Tuning an antibody against 8-oxo-dGTP diphosphatase

The target is an actinomycete 8-oxo-dGTP diphosphatase, and the binder is an antibody Fv with a heavy chain (HC) and a light chain (LC). Every structure and binding effect here comes from computation, not experiment.

Target: MPNQIIVAGAIIADCTLLVAQRDRPPELAGRWELPGGKVRAGETEPEALARELAEELGVEVAVGERLGGDIDLDSTATLRAYRVELIGGRPHPREHRALRWVTAAELHAVDWVPADRGWLAALADAL

Starting design: VH: QVQLVQSGAEVKKPGASVKVSCKAFGYTFTSYYIHWVRQAPGQGLEWVGWIDPRINATNYAQKFQGRVTMTRDTSISTAYMELSRLRSDDTAVYYCARYIPSLSMLAIWGQGTMVTVSS VL: DIQMTQSPSSVSASVGDRVTIACRASESIIDDLNWYQQRPGKAPQLLIYAASTLQSGVPSRFSGSGSGTDFTLTINSLQPEDFATYYCQQSRKSPGTFGGGTKLEIK

This is the structural model for those sequences.
């Protein structure tokens, strides 16, 4: 059974990180994540991330280097984060409940989707 | 206190090259893209390109592709724009400006560098 | 590239007048439109971003409006220091293109 790759964007601007509040499913609603989504057949990981961020936030981005390690969600999915730069447009919550820019000092106080906590050290280093 | 300070005016002959510098003060140089914008006498603003000083990535307007090179020296917080094979219609004031990605705008501009190309 | 069309190219007005400058994009830019002021011999300075948000330190007599393709800069109660050229710029897609400018002349 092929492992699904899910990509996430660490969008960094002005020494802050963009976090996005989930609206669904019920068990995750209200928690915060790095925005992103599933890689489709025929896409590279950077291509998928750029597409997902355009759909979810309405922005043009440059996808940079990997950030932090892989996070395995059981035997069916692997999460990968990338550093992302905004190169056009301003973020809008098209699919999320809310967006928030957070500082390094605020990172640990964010009510993260549990899996994303695995990136906190790398996120703090990048800010 | 945040500012961009550019090198002085240049007079060049057709066929020469010019390299304009843009030194950043008062902020973390590698955290923001630098855009270059030019303005011919009596004319409007024309985008030339941008550089990401963190990783030295660039993007140039198509009309300058092959003639412009943007570089930087992070040890002195300075960006550079070099334009080669100069023509008389390259006569312009060249500006650097800091791009604010969260707001998608150019907030801080250098004072401009006049480049005059004449035979 | 997204083309930005400004009108008028110049306007002459008196102190105290209300002046309106228009900017049209060749495709929707939602609200990713910036306005810059350029006084003679000076670099451009940001006035308004996100179509209607005033940059810090900009007097409240300036306002911006519009969304999609049609945008307006308004100066209420024109002052002598407002003599300048005004540029719109879209910042939704690279390259961030500028309008042709509007020169405001004070009588």
């Amino acid at each position: 059974m092929p492992n699904q790759i899910i990509v996430a964007g660490a969008i960094i601007a002005d020494c802050t990180l963009l976090v996005a509040q989930r609206d669904r499913p019920p068990e995750l609603a209200g928690r915060w994540e790095l925005p992103g989504g599933k890689v489709r057949a025929g896409e590279t990981e950077p291509e998928a991330l750029a597409r997902e961020l355009a759909e979810e936030l309405g922005v043009e981005v440059a996808v940079g280097e990997r950030l932090g390690g892989d996070i395995d969600l059981d035997s069916t999915a692997t999460l990968r984060a990338y550093r992302v730069e905004l190169i056009g447009g301003r973020p809008h919550p098209r699919e999320h409940r809310a967006l928030r820019w957070v500082t390094a000092a605020e990172l640990h106080a964010v009510d993260w989707v549990p899996a994303d906590r695995g990136w906190l050290a790398a996120l703090a280093d990048a800010l | 206190q945040v500012q961009l300070v550019q090198s002085g005016a240049e007079v060049k002959k057709p066929g020469a090259s010019v390299k304009v510098s843009c030194k950043a003060f008062g902020y973390t140089f590698t955290s923001y893209y630098i855009h270059w914008v030019r303005q011919a006498p009596g004319q409007g603003l024309e985008w030339v390109g941008w550089i990401d000083p963190r990783i030295n990535a660039t993007n140039y307007a198509q009309k300058f592709q092959g003639r412009v090179t943007m570089t930087r020296d992070t040890s002195i917080s300075t960006a550079y724009m070099e334009l080669s094979r100069l023509r008389s219609d390259d006569t312009a004031v060249y500006y650097c400006a800091r791009y604010i990605p969260s707001l998608s705008m150019l907030a801080i501009w250098g004072q401009g560098t006049m480049v005059t190309v004449s035979s | 590239d997204i083309q930005m069309t400004q009108s008028p190219s110049s306007v002459s007005a008196s102190v105290g007048d209300r002046v309106t400058i228009a900017c049209r994009a060749s495709e929707s830019i939602i609200d990713d439109l910036n306005w810059y002021q350029q006084r003679p011999g000076k670099a451009p300075q940001l006035l308004i971003y996100a179509a209607s948000t005033l940059q810090s330190g900009v007097p409240s007599r300036f306002s911006g409006s519009g969304s999609g393709t049609d945008f307006t800069l308004t100066i209420n109660s024109l002052q002598p220091e407002d003599f300048a050229t005004y540029y719109c710029q879209q910042s939704r897609k690279s390259p961030g293109t500028f309008g042709g400018g509007t020169k405001l002349e004070i009588k």

Numbering runs sequentially along each chain, and residues without an HC or LC label belong to the target.

The starting design sits over a target strand and the loop that follows it. On the strand, HC Y33, HC W50 and HC Y99 gather around I87, while HC R54 forms salt bridges with E85 and nearby E65. On the loop, LC S91 and LC R92 make backbone hydrogen bonds with G89, and LC D31 and LC D32 pair with R90. To one side, HC Y32 and HC S102 hydrogen-bond to D14. Each round makes swaps in the incumbent, the best design so far, and is judged against it.

1. HC R54E reverses the charge that pairs with E65 and E85, and LC A50Y enlarges a side chain resting on R90. The pair is predicted to destabilize the complex severely, and no reliable pose emerges. Glutamate would plausibly repel the two acids, and tyrosine may crowd R90, but the effects cannot be separated.

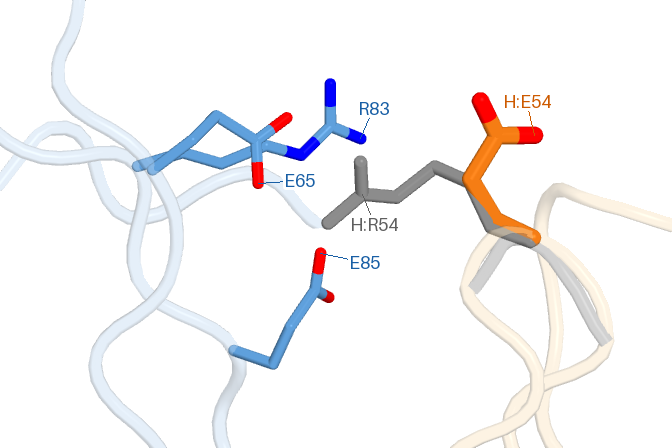
HC R54E overlaid on the incumbent's pose near E65, R83 and E85, with the old side chain gray, the new one orange and target residues blue. The close-ups each come from a single predicted structure, whose polar contacts are dashed; only those that persist from model to model count as bonds in the text.

2. HC I55T changes a residue with no steady contact. LC R92Q replaces an arginine that bonds to the backbones of G58 and G89 but lies near the positive R94. The variant scores above the start and becomes the incumbent. Glutamine keeps both bonds, and LC I30 and LC D31 gain contacts with H92. Easing repulsion near R94 may help, though neither swap is tested alone.

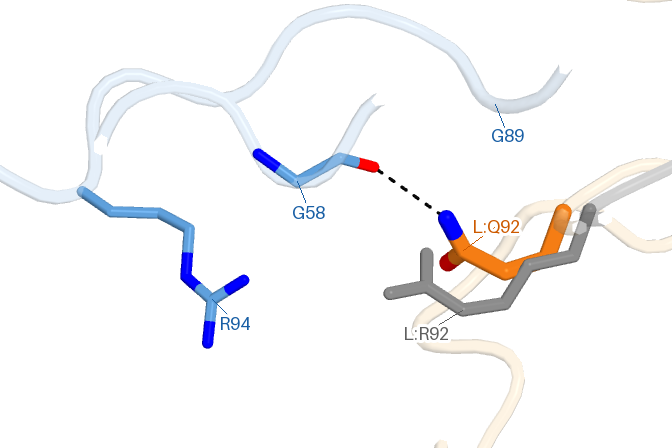
LC R92Q with target G58, G89 and R94.

3. HC Y33H alters the ring lying on E85 and I87, and HC R54W replaces the partner of E65 and E85. HC P101Y enlarges a residue against A13 and L86, while HC S104T adds a methyl beside G89 and R90. By the model, this variant is far less likely to bind. It cannot be placed with confidence, so lost salt bridges and added bulk are only plausible causes.

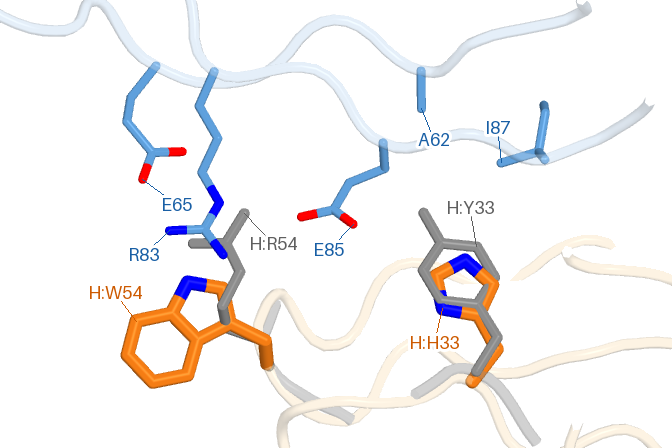
HC R54W and HC Y33H overlaid on the incumbent's pose near E65, R83, E85 and I87.

4. HC Y33N shortens the side chain on E85 and I87, and HC L103I reshapes one that grazes R90. LC D31E lengthens the acid holding R90 and H92, and LC D32K reverses a charge against G89 and R90. The set is predicted to be strongly deleterious, leaving the pose uncertain. Lysine may repel R90, and asparagine probably cannot replace the ring's packing.

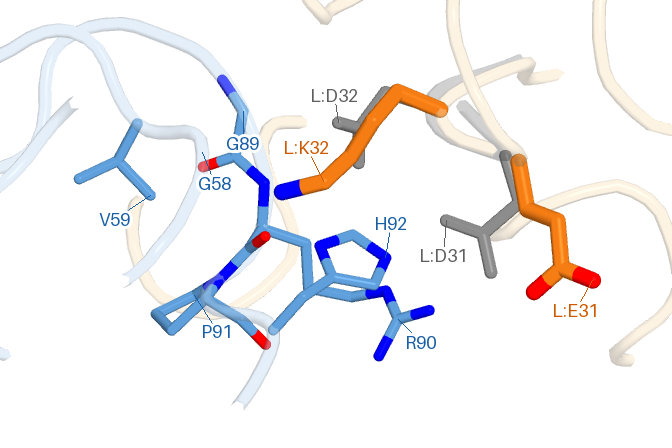
LC D32K and LC D31E overlaid on the incumbent's pose near G89, R90 and H92.

5. LC Q92K changes only the glutamine bonded to the G58 and G89 backbones. It is predicted to be neutral, so the incumbent stays. Lysine makes the same bonds without arginine's close approach to R94. Positive charge thus seems tolerable here, perhaps depending on where it points.

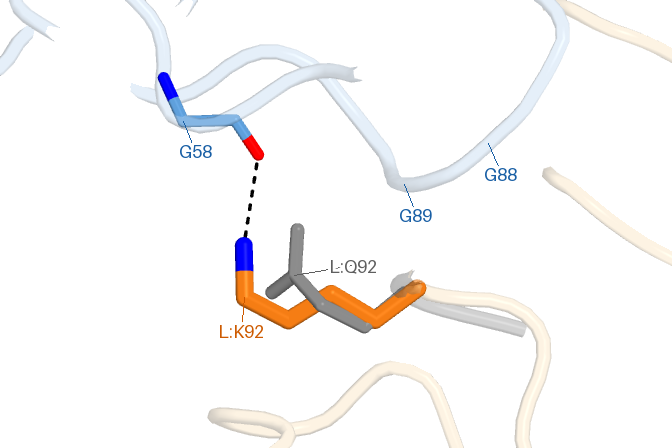
LC Q92K with target G58, G88 and G89.

6. HC S104K lengthens a serine that bonds to the G89 backbone and lies against R90. LC D31Y replaces the acid engaging R90 and H92. The result scores far below the incumbent and has no dependable pose. A likely reason is that it brings a positive charge toward R90 while removing a negative one.

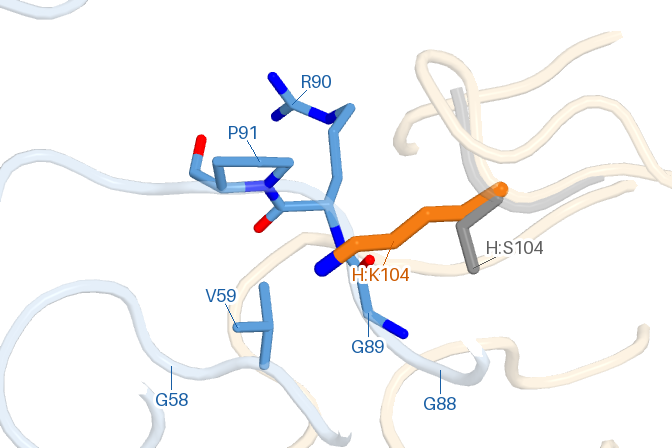
HC S104K overlaid on the incumbent's pose near G88, G89 and R90.

7. HC Y33I replaces the ring on E85 and I87, HC P101M the proline on A13 and L86, and HC S102I the serine touching D14 and W101. LC S94N changes a residue whose backbone bonds to E60. Together they are predicted to destabilize the complex greatly. HC M101 and HC I102 still pack and make backbone bonds to D14, but HC I33 loses steady contact and LC N94 only brushes E60 and I87. HC W50 also leaves I87, and HC Y32 loses its bond to D14. Local hydrophobic packing apparently cannot repay these wider losses.

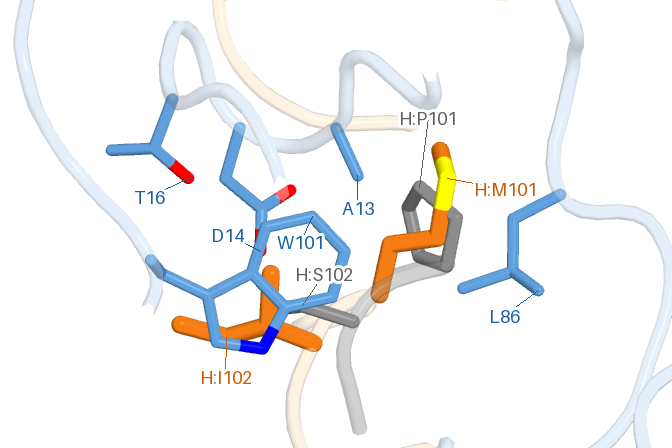
HC S102I and HC P101M with target A13, D14, L86 and W101.

8. HC R54Q removes the charge facing E65 and E85, and LC S94Y puts a ring where serine's backbone meets E60. The model finds binding much less likely and settles on no clear pose. Glutamine cannot form salt bridges, which fits the earlier losses with HC R54 swaps, although the tyrosine may contribute.

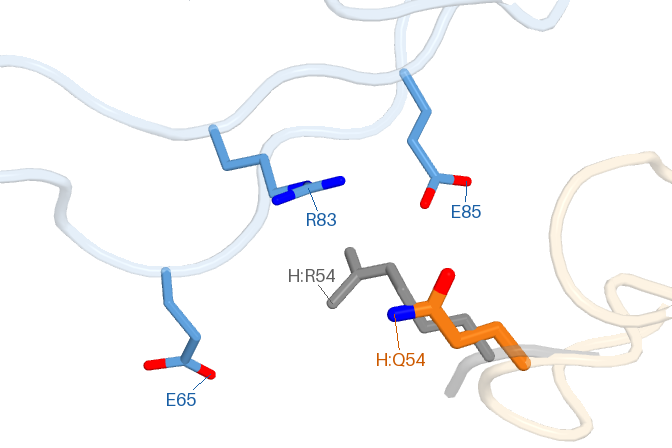
HC R54Q with target E65, R83 and E85.

9. LC D32N neutralizes an aspartate that, in the incumbent, lies against G89 and R90 and bonds to the R90 backbone. This swap is predicted to be beneficial and is carried forward. Asparagine keeps the bond and the G89 contact, though it no longer packs against R90. An amide may suit this backbone-facing site because it costs less to withdraw from water than a charge does.

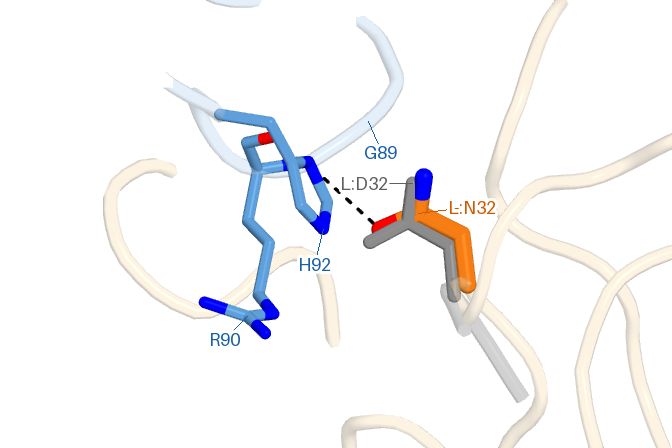
LC D32N with target G89, R90 and H92.

10. HC Y32R replaces a tyrosine bonded to D14, and HC S102D a serine resting on W101. LC N32D restores the acid by G89 and R90, and LC K93N changes a residue that skims E60. This combination scores far below the incumbent, with no trustworthy pose. Undoing the previous gain probably hurts, and HC D102 may be repelled by D14.

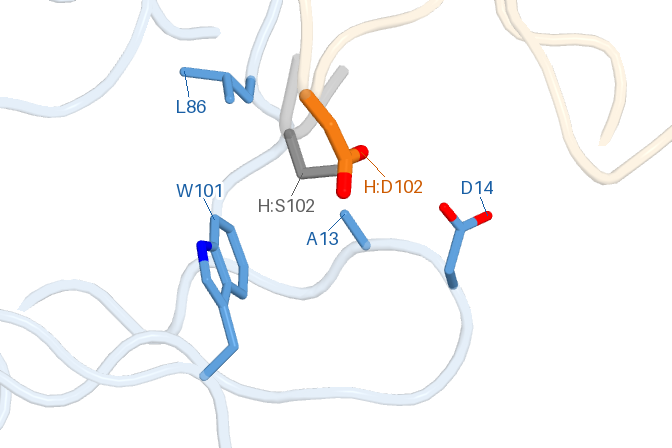
HC S102D with target A13, D14, L86 and W101.

11. HC S31G alters a residue without steady contact, HC D52N neutralizes an acid close to E85, and HC L103E puts an acid where leucine grazes R90. LC Q92K replaces the glutamine bonded to the G58 backbone. The set is predicted to stabilize the complex and becomes the incumbent. HC N52 and HC Y33 now hydrogen-bond to E85, HC E103 forms a salt bridge with R90, and LC K92 bonds backbone to backbone with G89. Since the lysine swap alone is neutral in round 5, better charge matching at E85 and R90 is the likelier explanation.

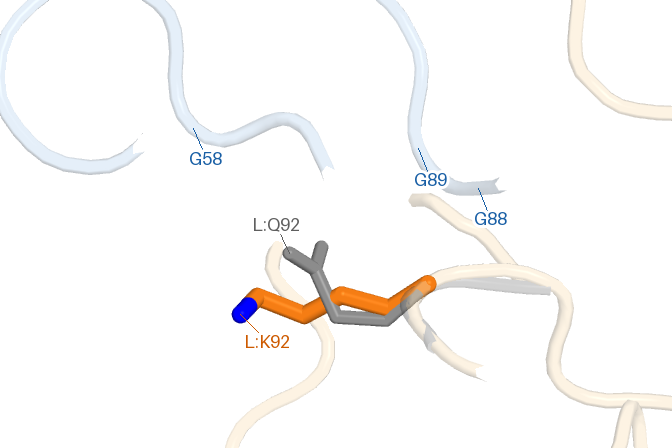
LC Q92K with target G58, G88 and G89.

12. HC Y33N removes the ring that bonds to E85 and covers I87, while HC P101R replaces the proline against A13 and L86. The prediction is strongly deleterious. HC R101 gains a salt bridge with E85, but HC N33 has no steady contact, HC R54 loses E65 and HC Y99 stops packing against I87. One new ion pair seems a poor trade for the disturbed strand contacts.

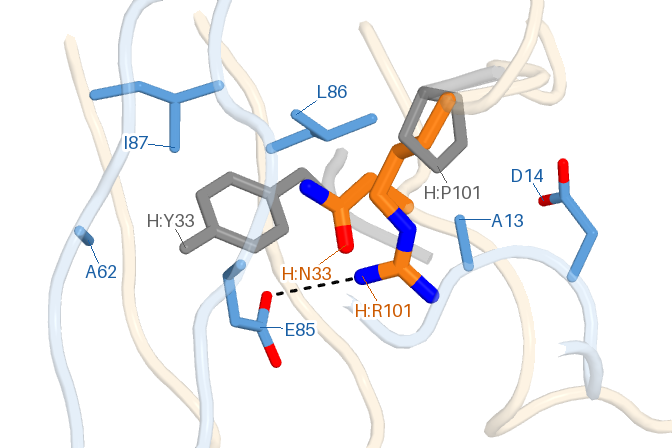
HC P101R and HC Y33N with target A13, E85, L86 and I87.

13. HC P101A trims the proline on A13 and L86, and LC K93S shortens the lysine skimming E60. LC P95K and LC G96T change residues with no steady contact. By the model, this variant is more likely to bind, and all the swaps are kept. HC A101 stays on L86 and bonds to D14 through its backbone. HC S102 gains bonds to D14 and LC S94 gains one to E60, although HC Y32 loses its D14 bond and HC Y99 loses contacts. Alanine has the backbone NH that proline lacks, which may explain part of the gain.

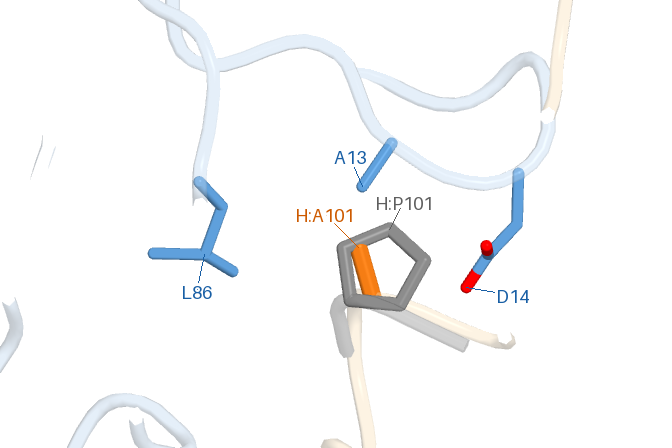
HC P101A with target A13, D14 and L86.

14. HC I100S changes a residue brushing D14, and HC S104A one resting on G89. LC I30E replaces the isoleucine against H92, and LC T96S alters a residue without steady contact. The variant scores about level with the incumbent and is not adopted. HC S100 bonds to D14 and LC E30 pairs with R94, but HC Y33 loses E85 and LC K92 comes close to R94. The gains and losses may simply cancel.

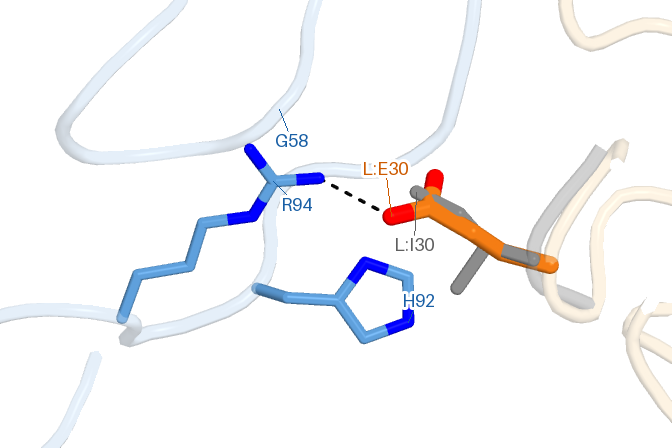
LC I30E with target G58, H92 and R94.

The best design overall comes from round 13 and scores far above the start. It carries HC S31G, HC D52N, HC I55T, HC P101A and HC L103E, together with LC D32N, LC R92K, LC K93S, LC P95K and LC G96T. Its interface is predicted with confidence.

Final design: VH: QVQLVQSGAEVKKPGASVKVSCKAFGYTFTGYYIHWVRQAPGQGLEWVGWINPRTNATNYAQKFQGRVTMTRDTSISTAYMELSRLRSDDTAVYYCARYIASESMLAIWGQGTMVTVSS VL: DIQMTQSPSSVSASVGDRVTIACRASESIIDNLNWYQQRPGKAPQLLIYAASTLQSGVPSRFSGSGSGTDFTLTINSLQPEDFATYYCQQSKSSKTTFGGGTKLEIK

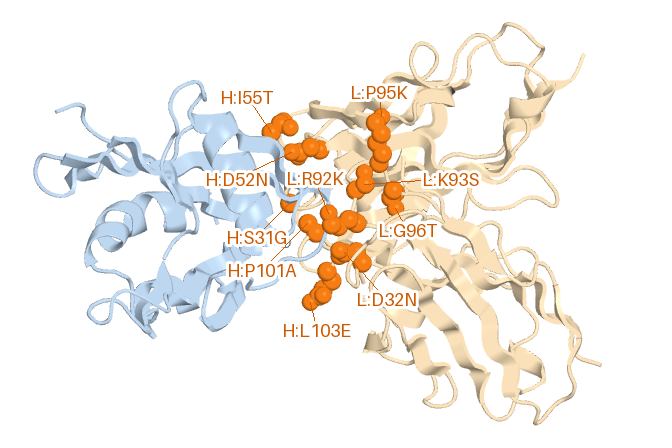
The whole final complex, with the target pale blue, the binder pale orange and side chains that differ from the start as orange spheres.

Along the target strand, the predictions favor aromatic HC Y33 and HC W50 over I87, positive HC R54 facing E65 and E85, and neutral HC N52 beside E85. At the loop, they favor the acids LC D31 and HC E103 for the R90 side chain, but the amide LC N32 for its backbone. LC S91 and LC K92 hold G89 through their main chains, and glutamine scores about as well as lysine at the latter position. Small residues able to donate hydrogen bonds suit the flanking acids: HC A101 and HC S102 at D14, and LC S94 at E60.

The predictions argue against replacing HC Y33 or HC R54, bringing lysine toward R90, or putting bulky side chains at HC position 101 or LC position 94. These warnings all come from combined swaps, so they are less firmly assigned than the predicted benefit of LC D32N, the only gain traced to a single change.